# A nanobody against an acidic, aromatic site on a HAD hydrolase

This site poses a mixed chemical problem: oily phenylalanine rings lie among aspartates and glutamates, and covering the rings risks stripping water from the charges beside them. The target is a putative hydrolase of the HAD superfamily from Haloferacaceae, and the binders are a ranked series of nanobody variants. Every structure and outcome here is computed, with no binding measurements behind it.

Target sequence: MAAIYVDLDGTLLQYERSFADIFDDACAAVGIDATDEYQQYHLERFFERFTAFDDDPYLAAARDFCREYGLDVDPAVFRDARVEKERAATTVAPNVYDALDTLSTDYALGVLSNGVGYVQRGKLDAHGLTDRFDAIVVSHDVGAMKPDSRLFAVAEDRLPADEHVYVGDSAEDDIDGAVDAGWARTVHVVSDTATCSECRADLHVTPSEFDRIGEVL

Starting nanobody: QVQLVETGGGLVQPGGSLRLSCTASGFTFTIYSDNWVRQAPGKGLEWLSSIFSNGGLTTYADSVKGRFTISRDNAKNTLYLQMNSLQPDDTAVYFCARLRITESFSFSLYWGQGTQVTVSS

This is the structural model for those sequences.
């Protein structure tokens, strides 16, 4: 009848640490004394590789970083630390598991995320979420990134249904993207500190209210 | 609604210069990177240069390093690409792209419609 796709970062998962914190933690793990210059350079290289749909922007950025500063560290070892620290920085709201189990009784469930396939799947695995989803669609496996309608079209093909529902944390790339793709209903997950005046989403919830997403159905 | 609009393309002779502009409107987020990307006829996308929202750090692809300069005017919400010493191989559609960056690791990529640059005698 309906398929429900959920964003990963900022929606299913919340972050306890910043980009800078995660970079510092990865540097410490491999014996690098992090600096603001290092953090900024690595961040820039990562997003350039990410924007270009590199097969592994995490590894490519690590190579750029280690080469630029002549660091005596295997880039693959830095990449592994960086990915591990990103994954370790995530939490899942307490009622997510029961909410997904309840919804799966009547609906197909999918993840639709901008990110890198093995990284996003690793986060799902670490929280025991993978088996709760019938499909996992990730931008860099497809070659298109939200709000590009091509990514939503792939998601439709993976879980065919009469109606598609999207749950995400961004008014612009999640909600507007899904509405522009013709998806029937949208749920906007907003922080506790903001009341979104977003008119396009059918339902607004906080991360701690994740069990309410079924109200849109 | 968010929008990126490129201007400044055109026909130029080899060795010439052009300055591209990209005006952004409707964006509410403040952490992002701005990028210039080009697509030559029959080719894939080629990333050229990027700059963070604070304007401090810039990077360049080897193919354009030393010839192209990225900059931004935050008051005008406008991104620039100064292109010098243009060669026929620089002929392409040039796009600006804005990558949203959030502390929740939620990323999104927005594109302009592109502007044509043609380098020929």
């Amino acid at each position: 009848m309906a398929a429900i796709y959920v964003d990963l970062d900022g929606t299913l998962l919340q972050y306890e640490r910043s980009f800078a914190d995660i970079f510092d933690d990865a540097c410490a793990a491999v014996g690098i004394d992090a600096t603001d210059e290092y953090q900024q350079y690595h961040l820039e290289r990562f997003f350039e590789r990410f924007t270009a749909f590199d097969d592994d922007p995490y590894l490519a950025a690590a190579r750029d970083f280690c080469r630029e500063y002549g660091l005596d560290v295997d880039p693959a070892v830095f990449r592994d630390a960086r990915v591990e620290k990103e994954r370790a920085a995530t939490t899942v709201a307490p009622n997510v598991y029961d909410a997904l189990d309840t919804l799966s009784t009547d609906y197909a469930l999918g993840v639709l995320s901008n990110g890198v396939g093995y990284v996003q799947r690793g986060k799902l695995d670490a929280h025991g979420l993978t088996d709760r989803f019938d499909a996992i669609v990730v931008s860099h496996d497809v070659g298109a990134m939200k709000p590009d309608s091509r990514l939503f079209a792939v998601a439709e093909d993976r879980l065919p249904a009469d109606e598609h529902v999207y749950v995400g944390d961004s008014a612009e790339d999640d909600i507007d993207g899904a509405v522009d793709a013709g998806w029937a209903r949208t749920v906007h997950v907003v922080s506790d500190t903001a009341t979104c005046s977003e008119c396009r989403a059918d339902l607004h919830v906080t991360p701690s209210e994740f069990d309410r997403i079924g109200e849109v159905l | 609604q968010v929008q990126l609009v490129e201007t400044g393309g055109g026909l130029v002779q080899p060795g010439g210069s052009l300055r591209l502009s990209c005006t952004a409107s409707g964006f509410t987020f403040t952490i992002y990177s701005d990028n210039w990307v080009r697509q030559a006829p029959g080719k894939g996308l080629e990333w050229l240069s990027s700059i963070f929202s604070n304007g401090g750090l810039t990077t360049y692809a080897d193919s354009v390093k030393g010839r192209f300069t990225i900059s931004r005017d935050n008051a005008k919400n406008t991104l620039y690409l100064q292109m010098n010493s243009l060669q026929p191989d620089d002929t392409a559609v040039y796009f600006c792209a804005r990558l949203r960056i959030t502390e929740s690791f939620s990323f999104s990529l927005y594109w302009g419609q592109g502007t044509q640059v043609t380098v020929s005698s």

Numbering runs sequentially along each chain, not by an antibody scheme. Mutations are always in the nanobody, and each design is built on and compared with the baseline, the best design so far.

## The CDR3 loop and its surroundings

Q: What do Phe105Gly, Ser106Asp and Phe107Ile do to CDR3? Phe105 lies against target Tyr15, Phe19 and Ile22, Ser106 hydrogen-bonds to target Asp169, and Phe107 meets target Phe19, Phe47 and Phe50.

A: Predicted affinity decreases sharply, and no reliable binding geometry emerges. Removing aromatic rings and placing an acid near Asp169 could both contribute.

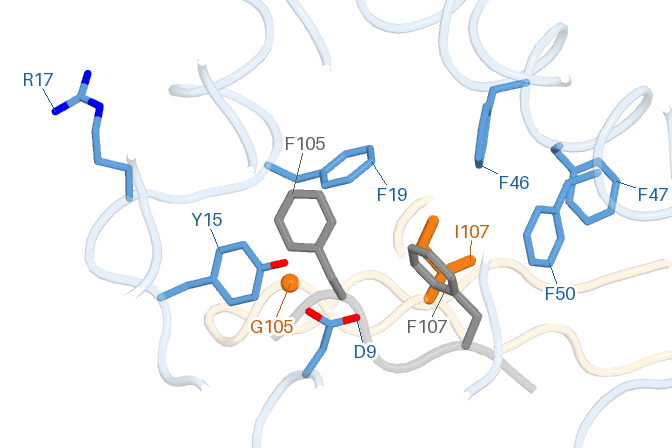
Phe107Ile and Phe105Gly near target Tyr15, Phe19, Phe47 and Phe50, with old side chains gray, new ones orange and target residues blue. In every panel, a dashed line is a polar contact in that particular model; only those that persist from model to model count as bonds in the text.

Q: What about Thr102Ile with Ser104Phe? In CDR3, Thr102 grazes target Phe19, while Ser104 lightly touches target Asp9, Gly10, Tyr15 and Asp169.

A: The design ranks far lower and cannot be placed with confidence. A phenyl ring may be too large for the serine's space.

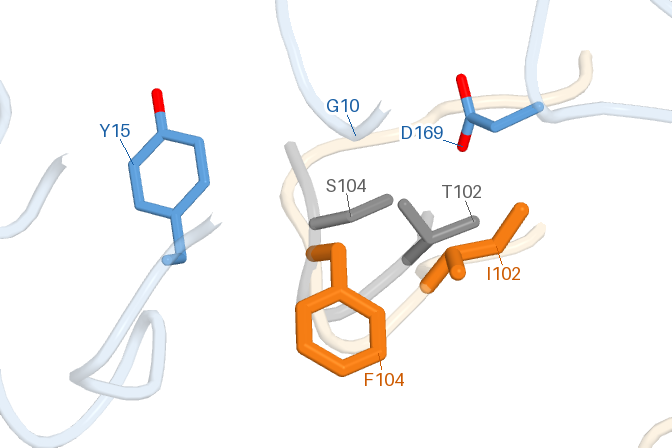
Ser104Phe and Thr102Ile with target Gly10, Tyr15 and Asp169.

Q: How do Thr28Asn in CDR1 and Ser50Arg in CDR2 fare? Thr28 has no lasting contact, and Ser50 just reaches target Glu48.

A: Predicted affinity is lower. Asn28 stays free and Arg50 only brushes Glu48. The nanobody shifts, separating its Trp47 from Glu48 and its Phe52 from target Leu43 and Phe47. These losses may outweigh new contacts made by binder Glu103.

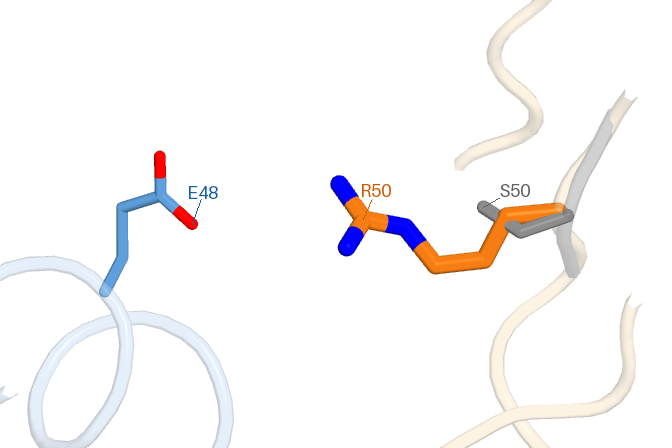
Ser50Arg beside target Glu48, with the old binder laid onto the new pose.

Q: What follows from Ser33Asp, Ser104Met and Phe105Tyr? Ser33 in CDR1 skims target Phe47, Ser104 sits by target Gly10 and Asp169, and Phe105 covers target Tyr15 and Phe19.

A: Predicted affinity is much lower, with no dependable pose. Charge beside a ring, bulk at 104 and an added hydroxyl at 105 are all possible causes.

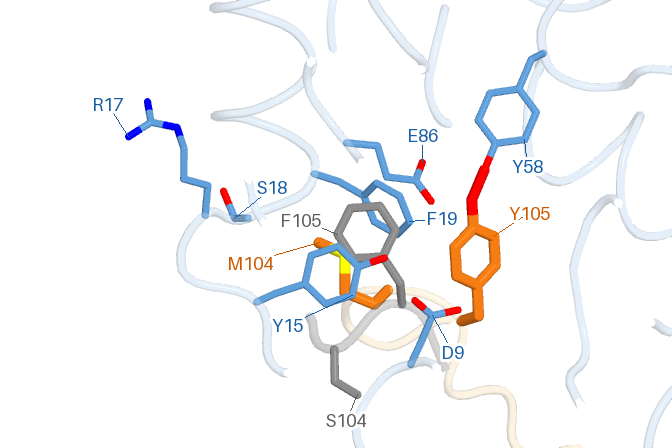
Phe105Tyr and Ser104Met with target Asp9, Tyr15, Phe19 and Glu86.

Q: And Ser104Asn with Phe107Arg? The serine lies close to target Asp169, and the phenylalanine nestles among target Phe19, Phe47 and Phe50.

A: This pair ranks far lower, and its placement is uncertain. Arginine probably suits that oily cluster poorly, although the asparagine may also interfere.

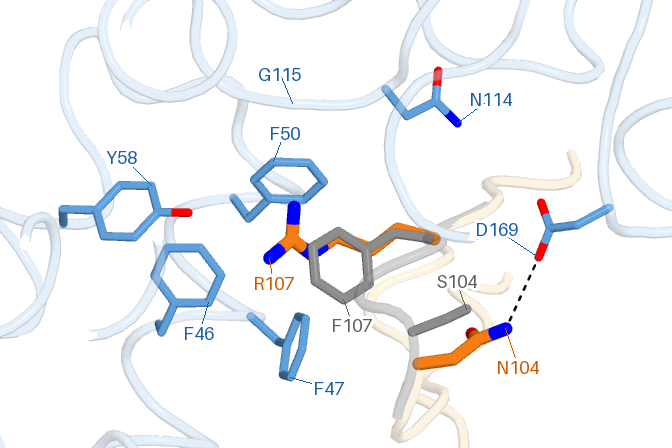
Phe107Arg and Ser104Asn with target Phe46, Phe47, Phe50 and Asp169.

## The target helix facing CDR1 and CDR2

Q: What happens with Asn35His, Leu57Asn and Thr102Trp? Asn35 in CDR1 grazes target Thr51, Leu57 in CDR2 rests on target Glu44, and Thr102 skims target Phe19.

A: Predicted affinity decreases. In a shifted pose, His35 has no stable partner, Asn57 hydrogen-bonds to target Gln40, and Trp102 brushes target Ser170. Binder Phe52 leaves target Glu44 and Phe47, which may explain part of the decrease.

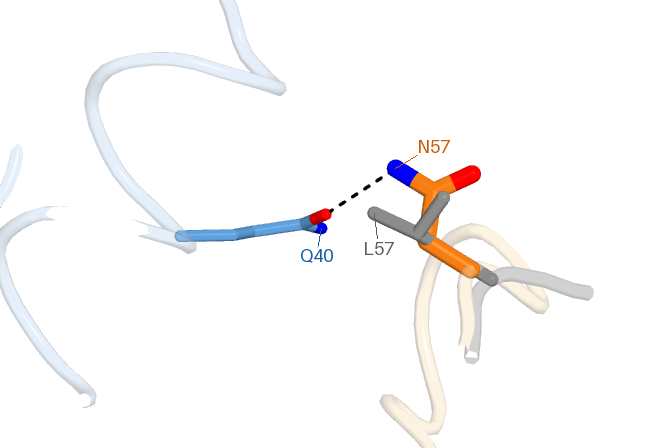
Leu57Asn beside target Gln40, with the old binder superimposed on the new pose.

Q: Where do Asn35Arg and Phe52Leu lead? Asn35 lies near target Thr51, and Phe52 in CDR2 covers target Leu43, Glu44 and Phe47.

A: Predicted affinity increases, and this becomes the baseline. The pose moves, with Arg35 forming salt bridges to target Glu44 and Glu48 and Leu52 resting on target Gln40. Charge pairing on the helix may offset losses elsewhere, including the salt bridge from binder Arg100 to target Glu172, but neither mutation is tested alone.

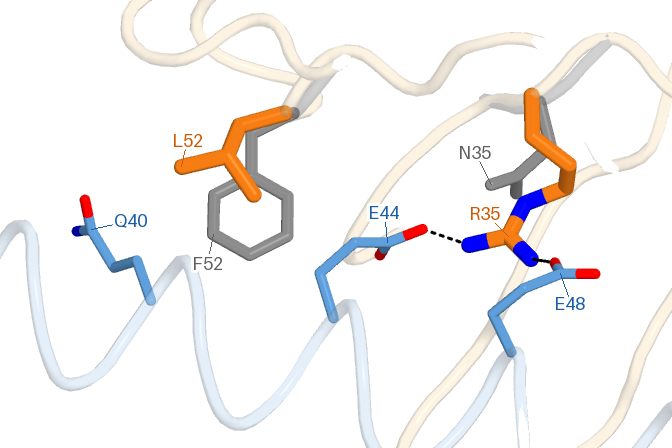
Phe52Leu and Asn35Arg with target Gln40, Glu44 and Glu48, the old binder overlaid on the new pose.

Q: How do Arg35Asn, Asn54Glu and Ile101Leu compare? Arg35 pairs with target Glu44 and Glu48, Asn54 in CDR2 is free, and Ile101 in CDR3 touches target Phe19, Leu43 and Phe47.

A: The design ranks higher, and all its mutations carry forward. Asn35 again grazes target Thr51, Glu54 brushes target Gln40, and Leu101 keeps Phe19 and Phe47. Another shift brings binder Ile31 and Ser33 onto Phe47 and binder Leu52 onto Leu43. This nonpolar packing may more than repay the lost salt bridges.

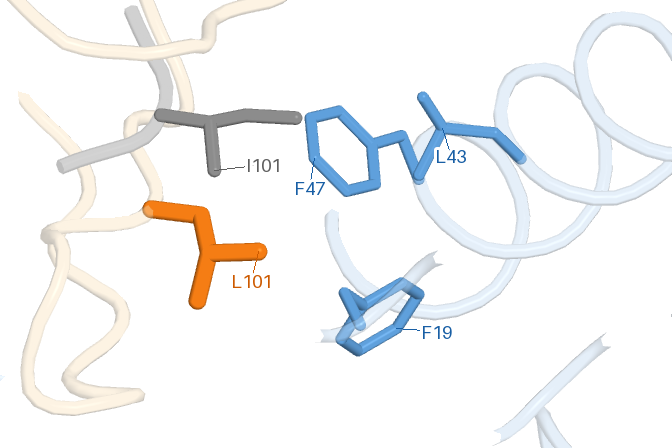
Ile101Leu with target Phe19, Leu43 and Phe47.

## The charged edges and neighboring rings

Q: What is the effect of Ile31Phe and Arg100Lys? Ile31 in CDR1 leans on target Phe47, and Arg100 in CDR3 again pairs with target Glu172.

A: Predicted affinity is lower. Lys100 forms salt bridges with target Glu172 and Asp173, but Phe31 finds no lasting contact, and binder Leu52 loses target Leu43 and Phe47. The lost packing seems to matter more than the added charge pairing.

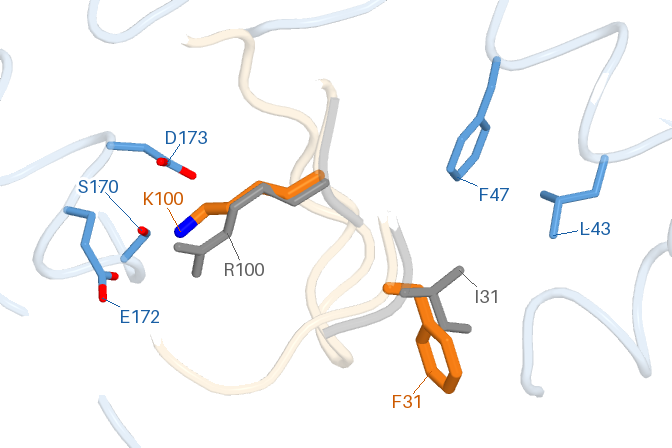
Arg100Lys and Ile31Phe with target Leu43, Phe47, Glu172 and Asp173.

Q: What comes of Thr59Lys with Phe105Trp? Thr59 in CDR2 hydrogen-bonds to target Glu44 and Arg45, while Phe105 contacts target Tyr15, Ser18, Phe19 and Ile22.

A: The combination ranks lower. Lys59 rests on Glu44 without those hydrogen bonds. Trp105 keeps the old ring's partners, reaches target Glu86 and bonds to the backbone of target Arg17. The contacts do not clearly explain the result.

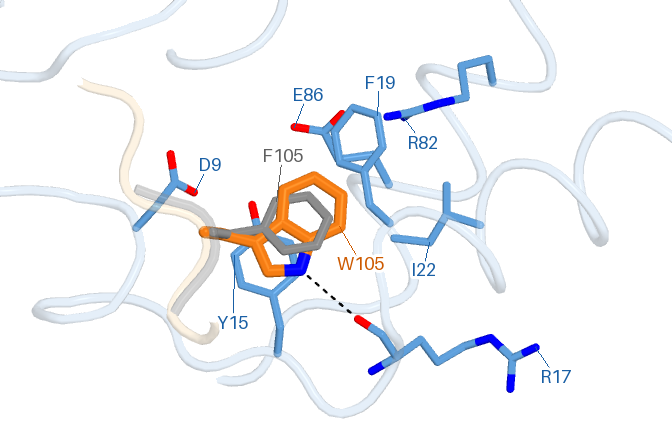
Phe105Trp with target Tyr15, Arg17, Phe19, Ile22 and Glu86.

Q: What about Thr59Ala and Arg100Gly? Thr59 bonds to target Glu44 and Arg45, and Arg100 has its salt bridge to target Glu172.

A: Predicted affinity is higher, making this the baseline. Ala59 lies against Glu44, Gly100 has no steady partner, and binder Ser50 gains a hydrogen bond to Glu44. That bond also appears in the two preceding designs, so it cannot alone explain the gain. Perhaps the old polar contacts scarcely repay their loss of water, or glycine lets CDR3 settle more easily.

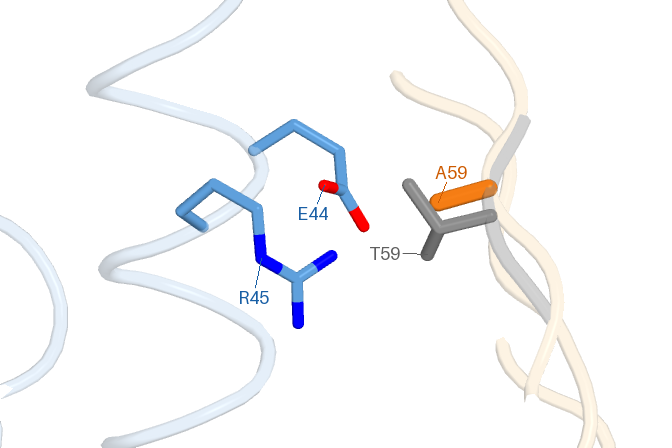
Thr59Ala beside target Glu44 and Arg45.

## The nonpolar contacts of CDR3 and CDR2

Q: How do Ser33Thr, Ser106Leu and Phe107Met fare? Ser33 touches target Phe47, Ser106 hydrogen-bonds to target Asp169 and the Asp9 backbone, and Phe107 meets target Phe19, Phe46, Phe47 and Phe50.

A: Predicted affinity decreases greatly. Thr33 keeps Phe47, Leu106 trades the hydrogen bonds for contact with target Ser170, and Met107 no longer reaches Phe19. The missing hydroxyl and a less well filled aromatic cluster are plausible causes.

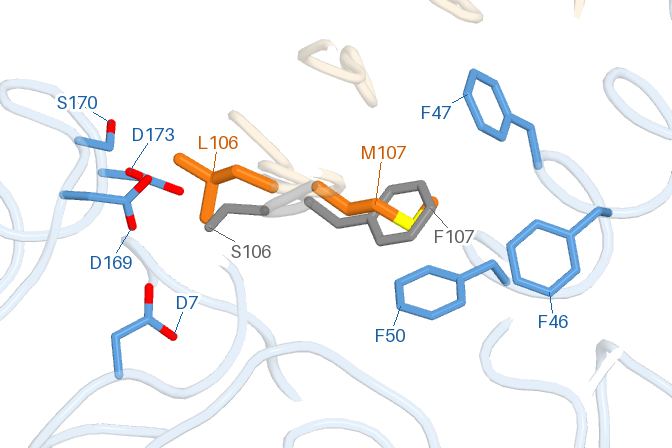
Phe107Met and Ser106Leu with target Phe46, Phe47, Phe50, Asp169 and Ser170.

Q: What do Leu57Arg and Phe105Gly change? Leu57 lies along target Gln40 and Glu44, and Phe105 spans target Asp9, Tyr15, Ser18, Phe19 and Ile22.

A: The result ranks far lower. Arg57 contacts target Tyr41 and Glu44, while Gly105 only skims Asp9 and Tyr15. The vacated ring space is a likely cause, though the arginine may contribute.

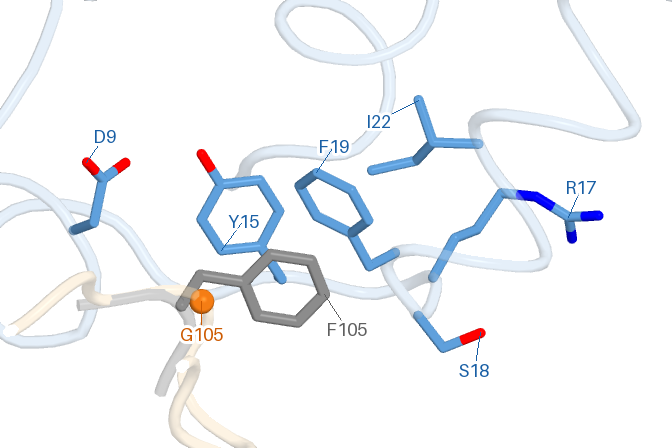
Phe105Gly with target Asp9, Tyr15, Phe19 and Ile22.

Q: What happens with Leu99Thr and Tyr110Val, at either end of CDR3? Leu99 touches target Phe47, Phe50 and Met145, while Tyr110 rests on target Pro147 and bonds to the backbone of target Asp173.

A: Predicted affinity is much lower. Thr99 hydrogen-bonds to target Thr51, Val110 loses contact, and binder Leu101 leaves Phe47. The shorter side chains probably cover too little nonpolar surface.

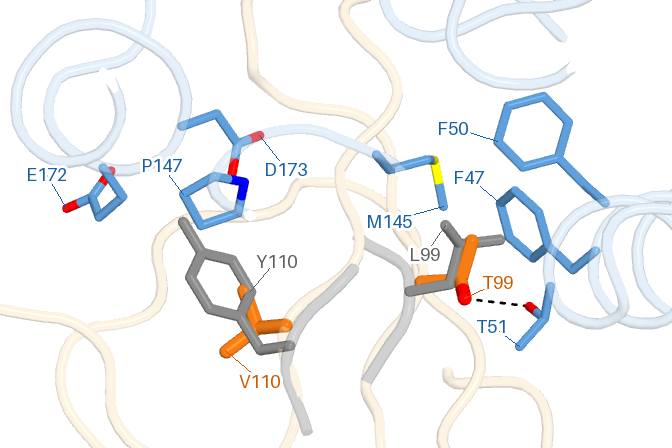
Leu99Thr and Tyr110Val with target Phe47, Phe50, Thr51, Met145 and Pro147.

Q: And Leu52Val with Glu54Asp? Leu52 fits against target Gln40, Leu43 and Glu44, while Glu54 just reaches Gln40.

A: This design ranks far lower. Val52 retains only Glu44, Asp54 has no steady contact, and binder Ala59 leaves Glu44. Both mutations preserve chemical character but shorten the side chain, suggesting that reach matters here.

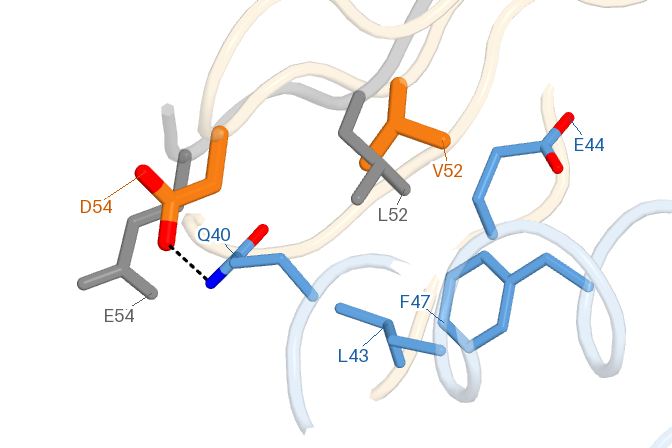
Leu52Val and Glu54Asp with target Gln40, Leu43, Glu44 and Phe47.

## The whole interface

The best design carries Phe52Leu, Asn54Glu, Thr59Ala, Arg100Gly and Ile101Leu. Its predicted affinity is far higher than that of the start, and its interface is modelled with confidence.

Best sequence: QVQLVETGGGLVQPGGSLRLSCTASGFTFTIYSDNWVRQAPGKGLEWLSSILSEGGLTAYADSVKGRFTISRDNAKNTLYLQMNSLQPDDTAVYFCARLGLTESFSFSLYWGQGTQVTVSS

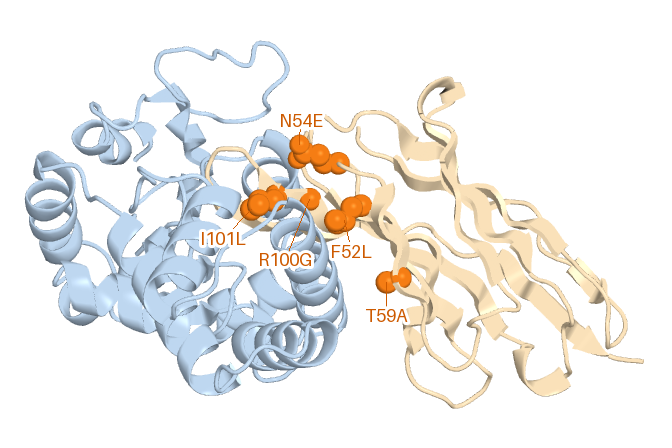
The whole final complex, with the target pale blue, the binder pale orange and side chains that differ from the start as orange spheres.

Because mutations come in groups, lessons about single positions remain inferences. The predictions favor a CDR3 with Phe105 against target Tyr15, Phe19 and Ile22, and Phe107 in the target's phenylalanine cluster, supported by Leu99 and Leu101. Binder Leu109 and Tyr110 extend the coverage to target Met145 and Pro147. Small hydroxyl side chains are favored at binder 104 and 106, where both serines hydrogen-bond to target Asp169.

Along the target helix, the predictions favor leucines at binder 52 and 57 and isoleucine at 31. Alanine at 59 is favored together with glycine at 100. They disfavor designs that enlarge Ser104, replace the CDR3 phenylalanines, or shorten Leu52, Leu99 or Tyr110. Despite the target's many acids, the best model relies on fitted nonpolar side chains and hydrogen bonds, without interface salt bridges.